Designing a minibinder for a PilZ domain-containing protein

The target is a PilZ domain-containing protein from Geobacteraceae.

Target sequence: MENRNFTRVDFSDGASISYNNHLVWGTVENLSLQGFYIRTSRSMKPDMPLNLPLDVTIYHPPHSSINVRASTVHCEETGVGMKIDELDADSFVRLVDAISLKSAAPGSIMHETYKVASCVKIVNV

Starting binder sequence: SSSVLAQEYIQILIELMLEMLADMQKVMREMPKKDRKKAKKKVRKAFKKRFKKILKKKKREGEISASEEEQLMELFDKFSDIIERINQ

Modelled complex:
């Protein structure tokens, strides 16, 4: 696990998590370019493994979504910490924009963006 | 099907965004308020031209497709909008 200083911002957007034909709703508690934590509306399955692939949609107003493929790095009864493995180009822009708006130092977010571009897969659809 | 954008070109794009941010910050520090909009527009156009030149060369060399060039230029414009918002 990387000991990076990626800026985490407080967030409150709704989210959905999809895995193995399950759908779980939650709220993003915090968000960074590398990962995020979602407080879930119900208990996650008790044997949820680490590195489990998840499809996550963050509903970011107005009228947009941030769609990521993530993997579990920390699982609690009603919360899950995830790292971002893949996202489409539009979601990448929206993620950077959203964090930049909430950050005290938006210029440093661009430095973090350079670093994360080497470890997160950006796809076109 | 989806395709993966080459990380090398995304990193070049973001490096140009960092340089653009620095140049726009210089405009904000050194130029009268009345001249800033025109100066920032000129800065943005210059960086867009630089990135497009890099991509056209790589397309001629067969390293990226015309579709990839278009997608990367669209991404450049979207990140440029973020840089301009930061410097309002």
């Amino acid at each position: 696990m990387e000991n990076r200083n990626f800026t985490r911002v407080d967030f409150s957007d709704g989210a959905s998590i999809s895995y193995n034909n399950h759908l779980v709703w939650g709220t993003v508690e915090n968000l960074s370019l590398q990962g995020f934590y979602i407080r879930t509306s119900r208990s996650m399955k008790p044997d949820m493994p680490l590195n489990l692939p998840l499809d996550v949609t963050i509903y970011h107003p107005p009228h947009s979504s941030i769609n990521v493929r993530a993997s579990t790095v920390h699982c609690e009864e009603t919360g899950v910490g995830m790292k971002i493995d893949e996202l489409d180009a539009d979601s990448f822009v929206r993620l950077v924009d959203a964090i930049s708006l909430k950050s005290a130092a938006p210029g440093s977010i661009m430095h973090e963006t350079y670093k994360v571009a080497s470890c997160v897969k950006i796809v076109n659809v | 099907s989806s395709s993966v954008l080459a990380q090398e070109y995304i990193q070049i794009l973001i490096e140009l965004m960092l340089e653009m941010l620095a140049d726009m910050q210089k405009v904000m520090r050194e130029m009268p308020k009345k001249d800033r909009k025109k100066a920032k527009k000129k800065v943005r156009k210059a960086f867009k031209k630089r990135f497009k030149k890099i991509l056209k060369k790589k397309k001629r060399e067969g390293e990226i497709s015309a579709s990839e060039e278009e997608q990367l230029m669209e991404l450049f414009d979207k990140f440029s909008d973020i840089i301009e918002r930061i410097n309002q």

Every structure and binding effect below is predicted by computation rather than measured.

Mutant 1. S2E and V4T lie at the start of binder helix 1, where S2 rests on target V125 and V4 grazes target I122 and V123. For predicted binding, the pair is inconsequential, and the starting design remains the running best. T4 reaches target K121, while E2 touches target V123 and V125 but approaches the like-charged target E86. Added contact and repulsion may cancel, or this tip may matter little.

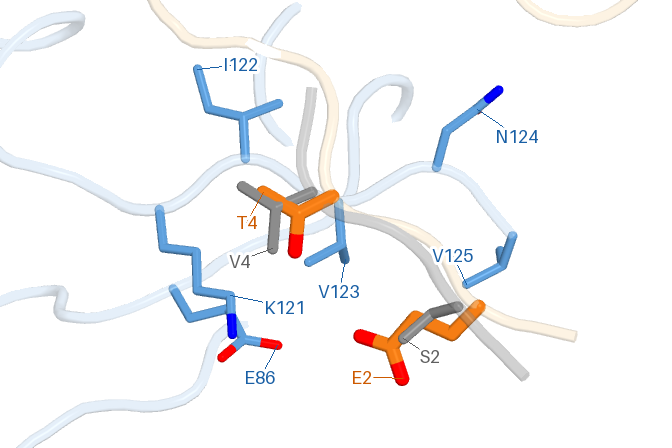
S2E and V4T near target E86 and K121 through V125, with old side chains gray, new ones orange and target residues blue. Here and below, any dashes link polar atoms that lie close in one sampled model; some don't hold up in repeat predictions, and the text doesn't count them.

Mutant 2. I82A shortens a residue of binder helix 3 that lies against target D97. The predicted effect is strongly affinity-reducing, so I82 stays. Alanine still touches target D97, and the contacts alone do not explain so large a loss. Isoleucine probably fills space that a methyl group cannot; binder R85 also loses its contact with target L101.

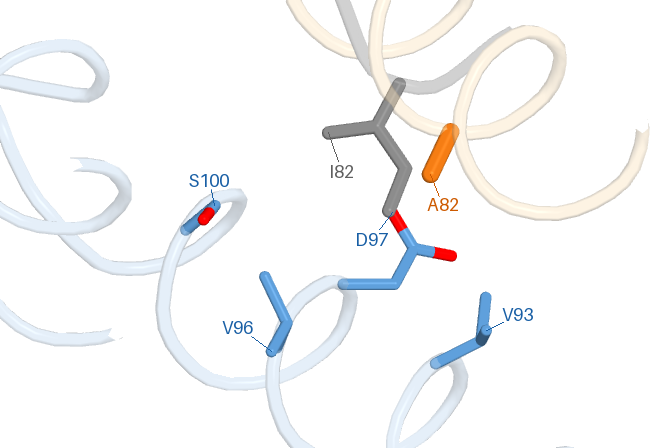
I82A beside target V93, V96, D97 and S100.

Mutant 3. Q7M and Q71F replace two binder glutamines. Q7, in helix 1, hydrogen-bonds to the target backbone at A117, S118 and V120, and Q71, in helix 3, hydrogen-bonds to target N124. Owing to the pair, the modelled complex weakens, and neither is kept. M7 touches target S118 and F71 touches target A89 and N124, but the hydrogen bonds are gone. Leaving polar groups unpaired may be the cost, though this mutant cannot divide the blame.

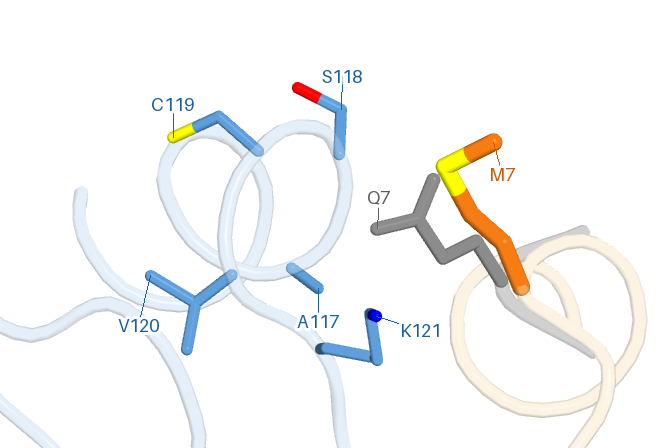
Q7M beside target A117 through K121.

Mutant 4. Q71K puts a positive charge on the helix 3 residue that hydrogen-bonds to target N124. Checked in silico, it looks like an upgrade, and it becomes the running best. K71 gives up the hydrogen bond but lies against target A89 and N124 and forms a salt bridge with target D90. That charge pairing probably supplies the gain, and may also offset binder E74, which now sits near the same aspartate.

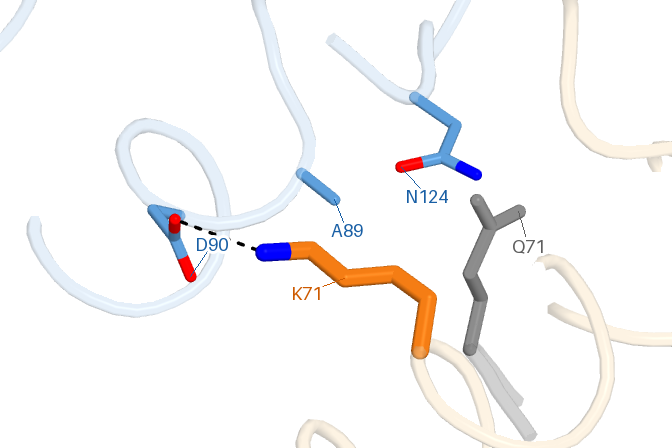
Q71K with target A89, D90 and N124.

Mutant 5. R85K alters a helix 3 residue that forms a salt bridge with target D97 and leans on target L101. Relative to the running best, it is predicted to bind about the same and is not adopted. Lysine keeps the salt bridge but loses the leucine contact, suggesting that either positive side chain serves here.

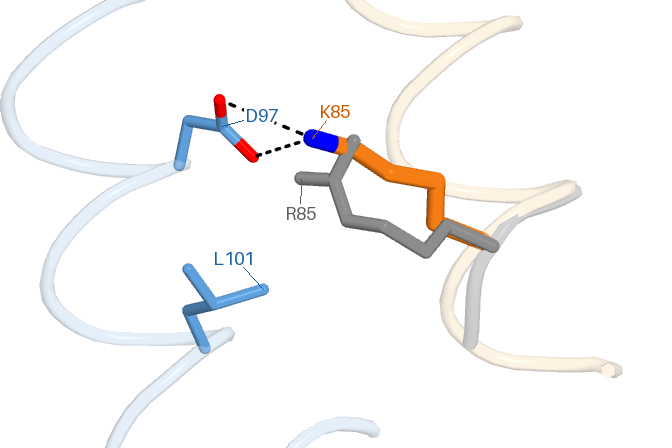
R85K with target D97 and L101.

Mutant 6. K78R changes another helix 3 residue, one that pairs with target D90 and lies against target V93. The binder with K78R is a comparable predicted hit, so K78 remains. Arginine preserves both contacts, which probably explains the tie, although it approaches the positive target R94. The backbone hydrogen bonds from binder S3 and L5 to target N124 and I122 disappear at no evident cost.

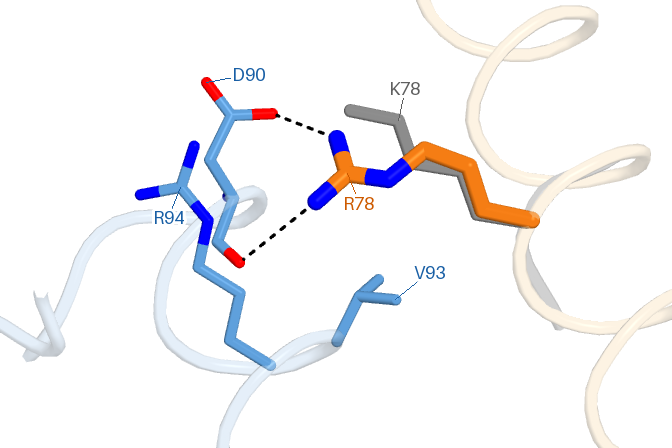
K78R among target D90, V93 and R94.

Mutant 7. I14R and L75M come together. In helix 1, I14 sits against target M110, T113 and Y114; in helix 3, L75 touches target A89. For predicted binding, the pair is very harmful and is dropped. M75 retains its contact. R14 reaches target A117 and hydrogen-bonds to the backbone of target T113, but binder residues 14, 17 and 18 all lose target M110. A long, charged side chain in a largely nonpolar patch is the likelier cause, though neither substitution is tested alone.

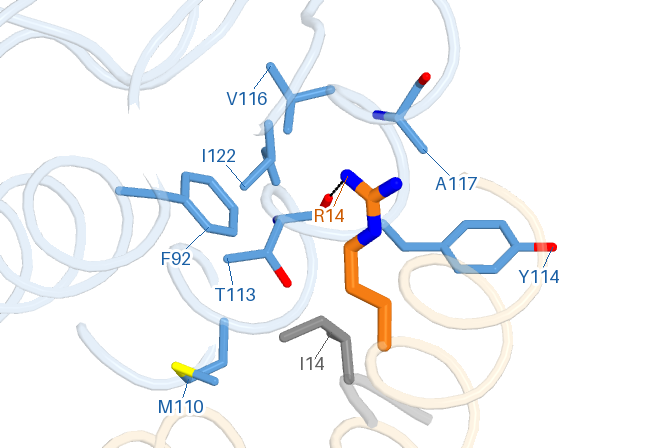
I14R near target F92, M110, T113, Y114 and A117.

Mutant 8. L18E introduces an acid in helix 1, where leucine touches target M110 and H111. The prediction is affinity-neutral, and the running best stands. Glutamate keeps both contacts and adds a hydrogen bond to target H111. Its methylene groups may stand in for leucine, while the new bond perhaps repays the cost of partly shielding a charge from water.

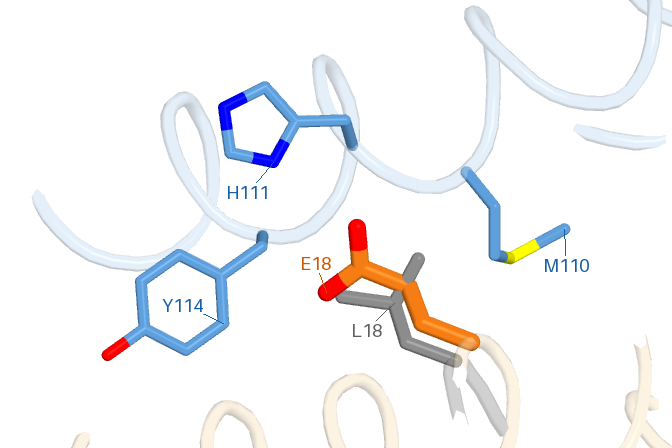
L18E beside target M110, H111 and Y114.

Mutant 9. I86D changes a residue near the end of helix 3 that touches target P106. With this substitution, the modelled complex holds about as well as before, and I86 is retained. Aspartate still touches the proline. Tolerance of so different a side chain suggests an edge position, where water can reach the charge.

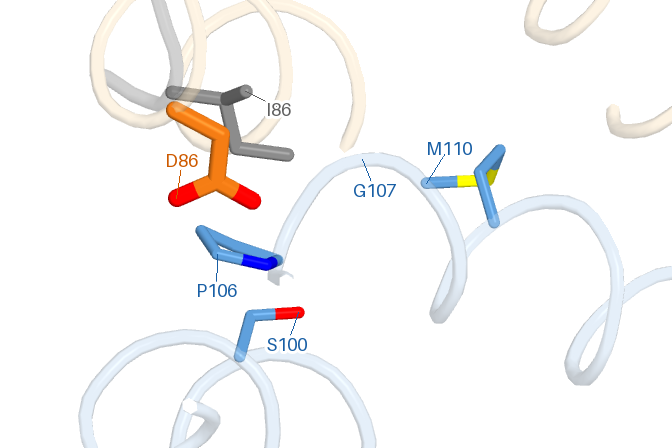
I86D near target S100, P106, G107 and M110.

Mutant 10. K71F replaces the lysine that touches target A89 and N124 and pairs with target D90. Checked in silico, it looks like a major downgrade, so K71 stays. Phenylalanine keeps the two packing contacts but cannot form the salt bridge. With glutamine, lysine and phenylalanine all tried, the site appears to reward positive charge over nonpolar bulk. F71 may therefore have contributed to the loss in mutant 3.

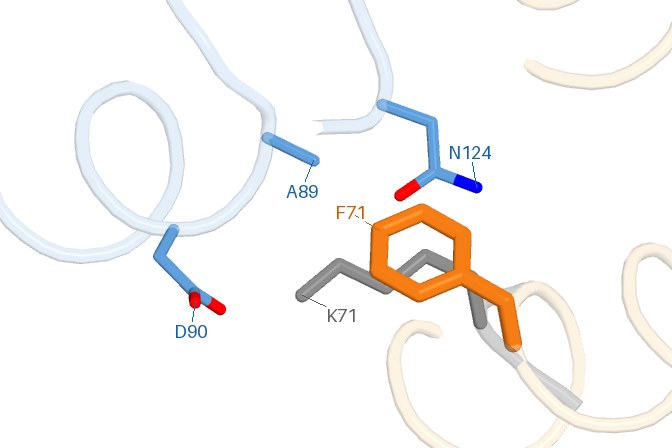
K71F with target A89, D90 and N124.

Mutant 11. Q11R and L18D both fall in helix 1, where Q11 lies against target Y114 and L18 against target M110 and H111. Relative to the running best, the pair is predicted to bind worse and is set aside. Both new side chains make only glancing contact. Aspartate, one carbon shorter than the tolerated glutamate, may lack the reach, but the loosened contact at binder position 11 could equally be responsible.

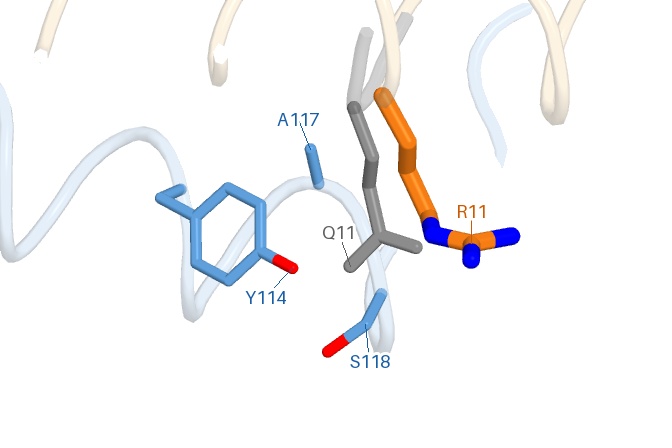
Q11R near target Y114, A117 and S118.

Mutant 12. L18F puts an aromatic ring in place of the leucine against target M110 and H111. This binder is a much weaker predicted hit, and L18 remains. F18 touches target H111 but not M110. Since glutamate is tolerated and phenylalanine is not, shape seems to matter more than hydrophobicity: a rigid ring may not fit where a slimmer, flexible chain does.

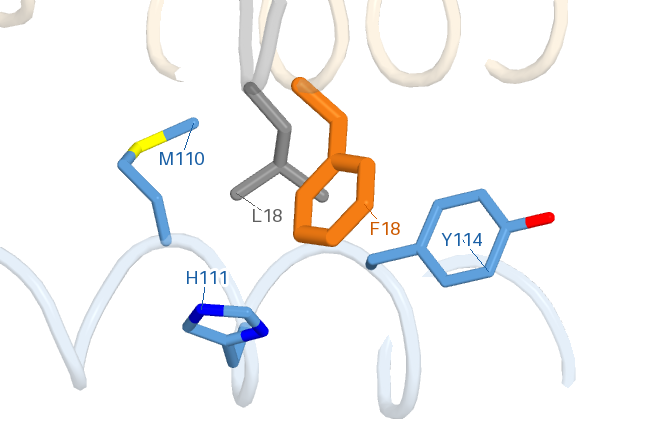
L18F beside target M110, H111 and Y114.

Mutant 13. F79Q and R85K both lie in helix 3. F79 nestles against target F92, V93, V96 and M110, and R85 contacts target D97 and L101. For predicted binding, the pair is severely harmful and is discarded. No reliable bound arrangement emerges, so new contacts cannot be described. Because R85K alone makes little difference, F79Q is the probable cause: a polar amide is a poor replacement for a ring in a hydrophobic cluster.

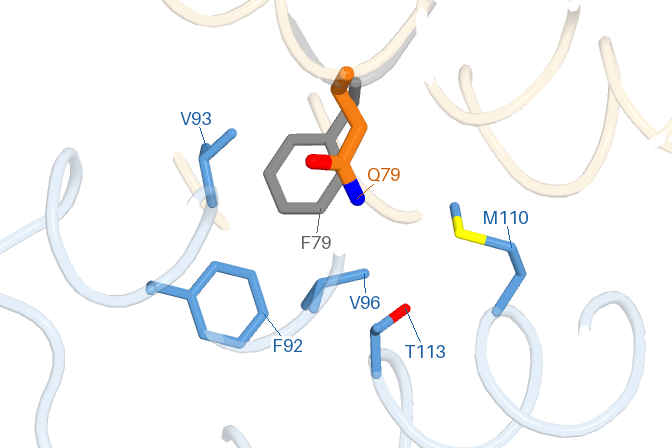
F79Q at the site formed by target F92, V93, V96, M110 and T113.

Mutant 14. I10M and I14L change two isoleucines a turn apart in helix 1. I10 touches target I122, and I14 touches target M110, T113 and Y114. The predicted effect is affinity-enhancing, and both join K71 in the running best. M10 keeps target I122 and extends to target F92. L14 keeps target T113 and Y114, while binder L21 picks up the contact with target M110 that it loses. Binder L18 also gains target Y114, and R85 hydrogen-bonds to target S100. Better-fitting nonpolar shapes probably reseat the helix, but the credit belongs to the pair.

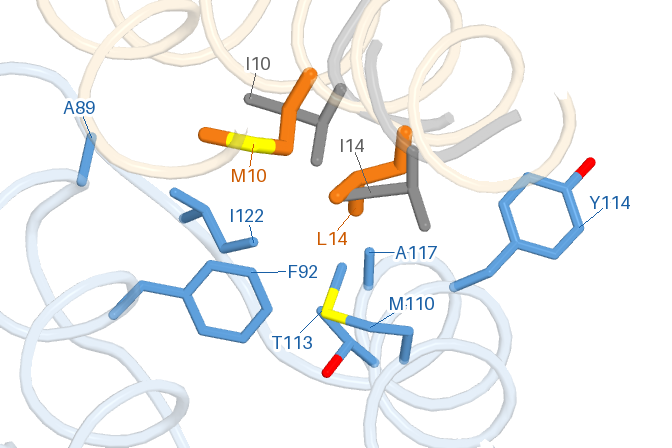
I10M and I14L near target F92, M110, T113, Y114 and I122.

Mutant 15. K59A removes a charge from binder helix 2, at a position with no lasting target contact. With K59A, the modelled complex is essentially as stable as before, and the substitution is not taken up. Alanine makes no steady contact either, so the position presumably lies outside the interface.

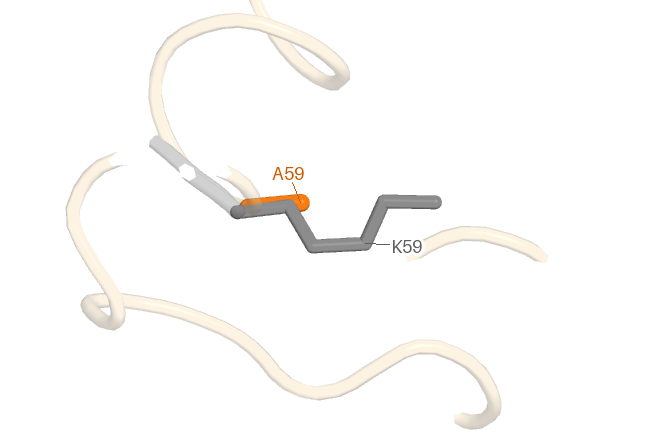
K59A, with no target residue close enough to be drawn.

Mutant 16. A6Q and L21N add two amides to helix 1, where A6 grazes target I122 and L21 rests on target G107 and M110. Checked in silico, the pair looks like a wash and is not carried forward. Q6 touches target N124, and N21 keeps target M110 but loses G107. Both positions may be peripheral, or small opposing effects may cancel.

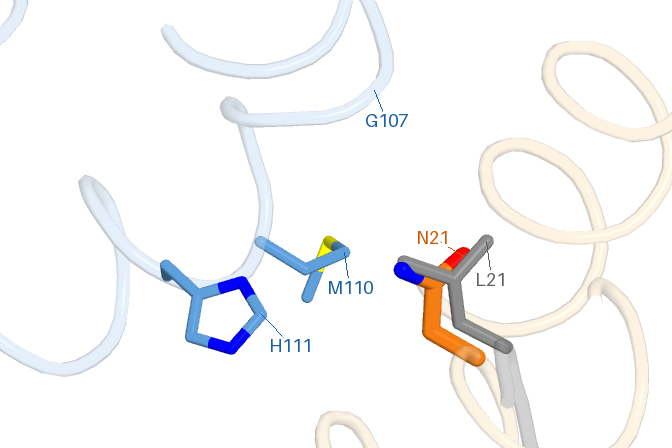
L21N near target G107, M110 and H111.

Mutant 17. A6Q now appears alone, replacing the alanine that just brushes target I122. Relative to the running best, it is predicted to bind much the same, so A6 stays. Glutamine touches target V125 this time, and its changing partner suggests a loose contact. The result also implies that L21N has little effect in mutant 16.

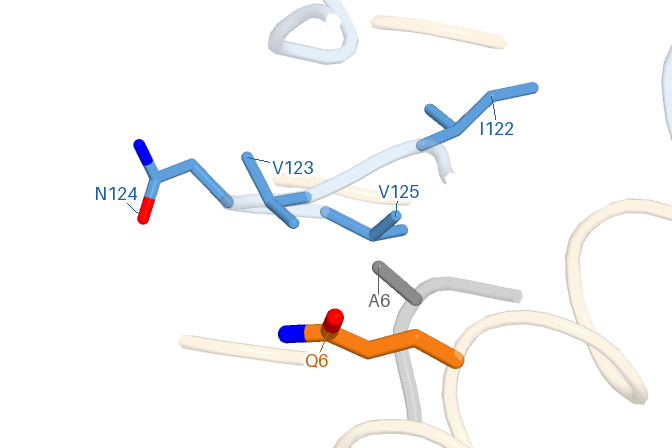
A6Q beside target I122 through V125.

Mutant 18. Q7K replaces the helix 1 glutamine that now hydrogen-bonds to the target backbone at A117, V120 and I122. The binder with Q7K is a comparable predicted hit, and Q7 is retained. Lysine loses those bonds and only skims target A117, S118 and V120. The contacts do not explain the tie, but the bonds may gain little over bonds to water, which would point further toward Q71F in mutant 3.

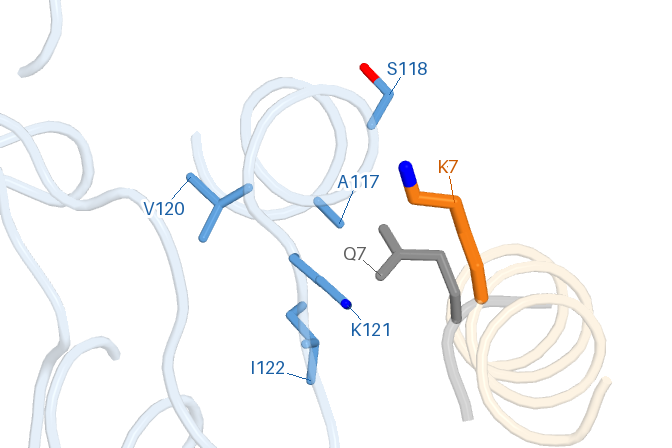
Q7K near target A117, S118, V120, K121 and I122.

The best design overall is mutant 14, carrying I10M, I14L and Q71K. It is predicted to bind far better than the starting design, with a confidently modelled interface.

Final binder sequence: SSSVLAQEYMQILLELMLEMLADMQKVMREMPKKDRKKAKKKVRKAFKKRFKKILKKKKREGEISASEEEKLMELFDKFSDIIERINQ

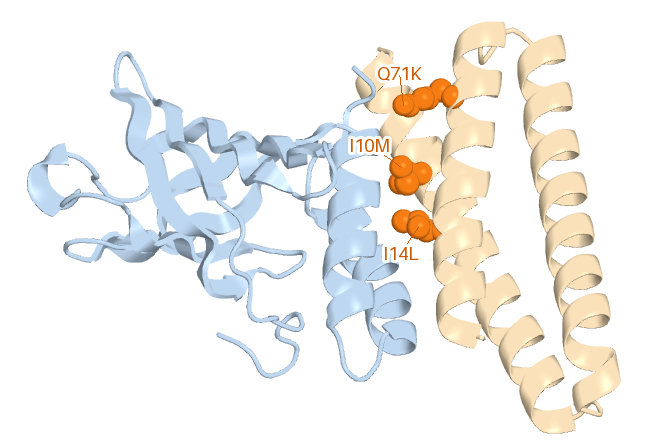
The whole final complex, with the target pale blue, the binder pale orange and the side chains that differ from the start as orange spheres.

For this target, the predictions favor a well-fitted nonpolar core on binder helices 1 and 3. They favor aromatic F79 against target F92, V93 and V96, and the bulk of I82 beside target D97. On helix 1, they favor M10 and L14 together, covering target F92, I122, T113 and Y114, and a non-aromatic side chain at position 18 long enough to reach target M110 and H111.

Around that core, the predictions favor positive charges facing the target's aspartates: lysine at binder position 71 for target D90, and either lysine or arginine at 78 and 85 for target D90 and D97. Binder positions 2, 4, 6, 21, 59 and 86 tolerate the substitutions tried, as does 7 with lysine. The predictions argue against phenylalanine at 18 or 71, alanine at 82 and glutamine at 79 and, less certainly because they appear only in pairs, against arginine at 11 or 14 and aspartate at 18.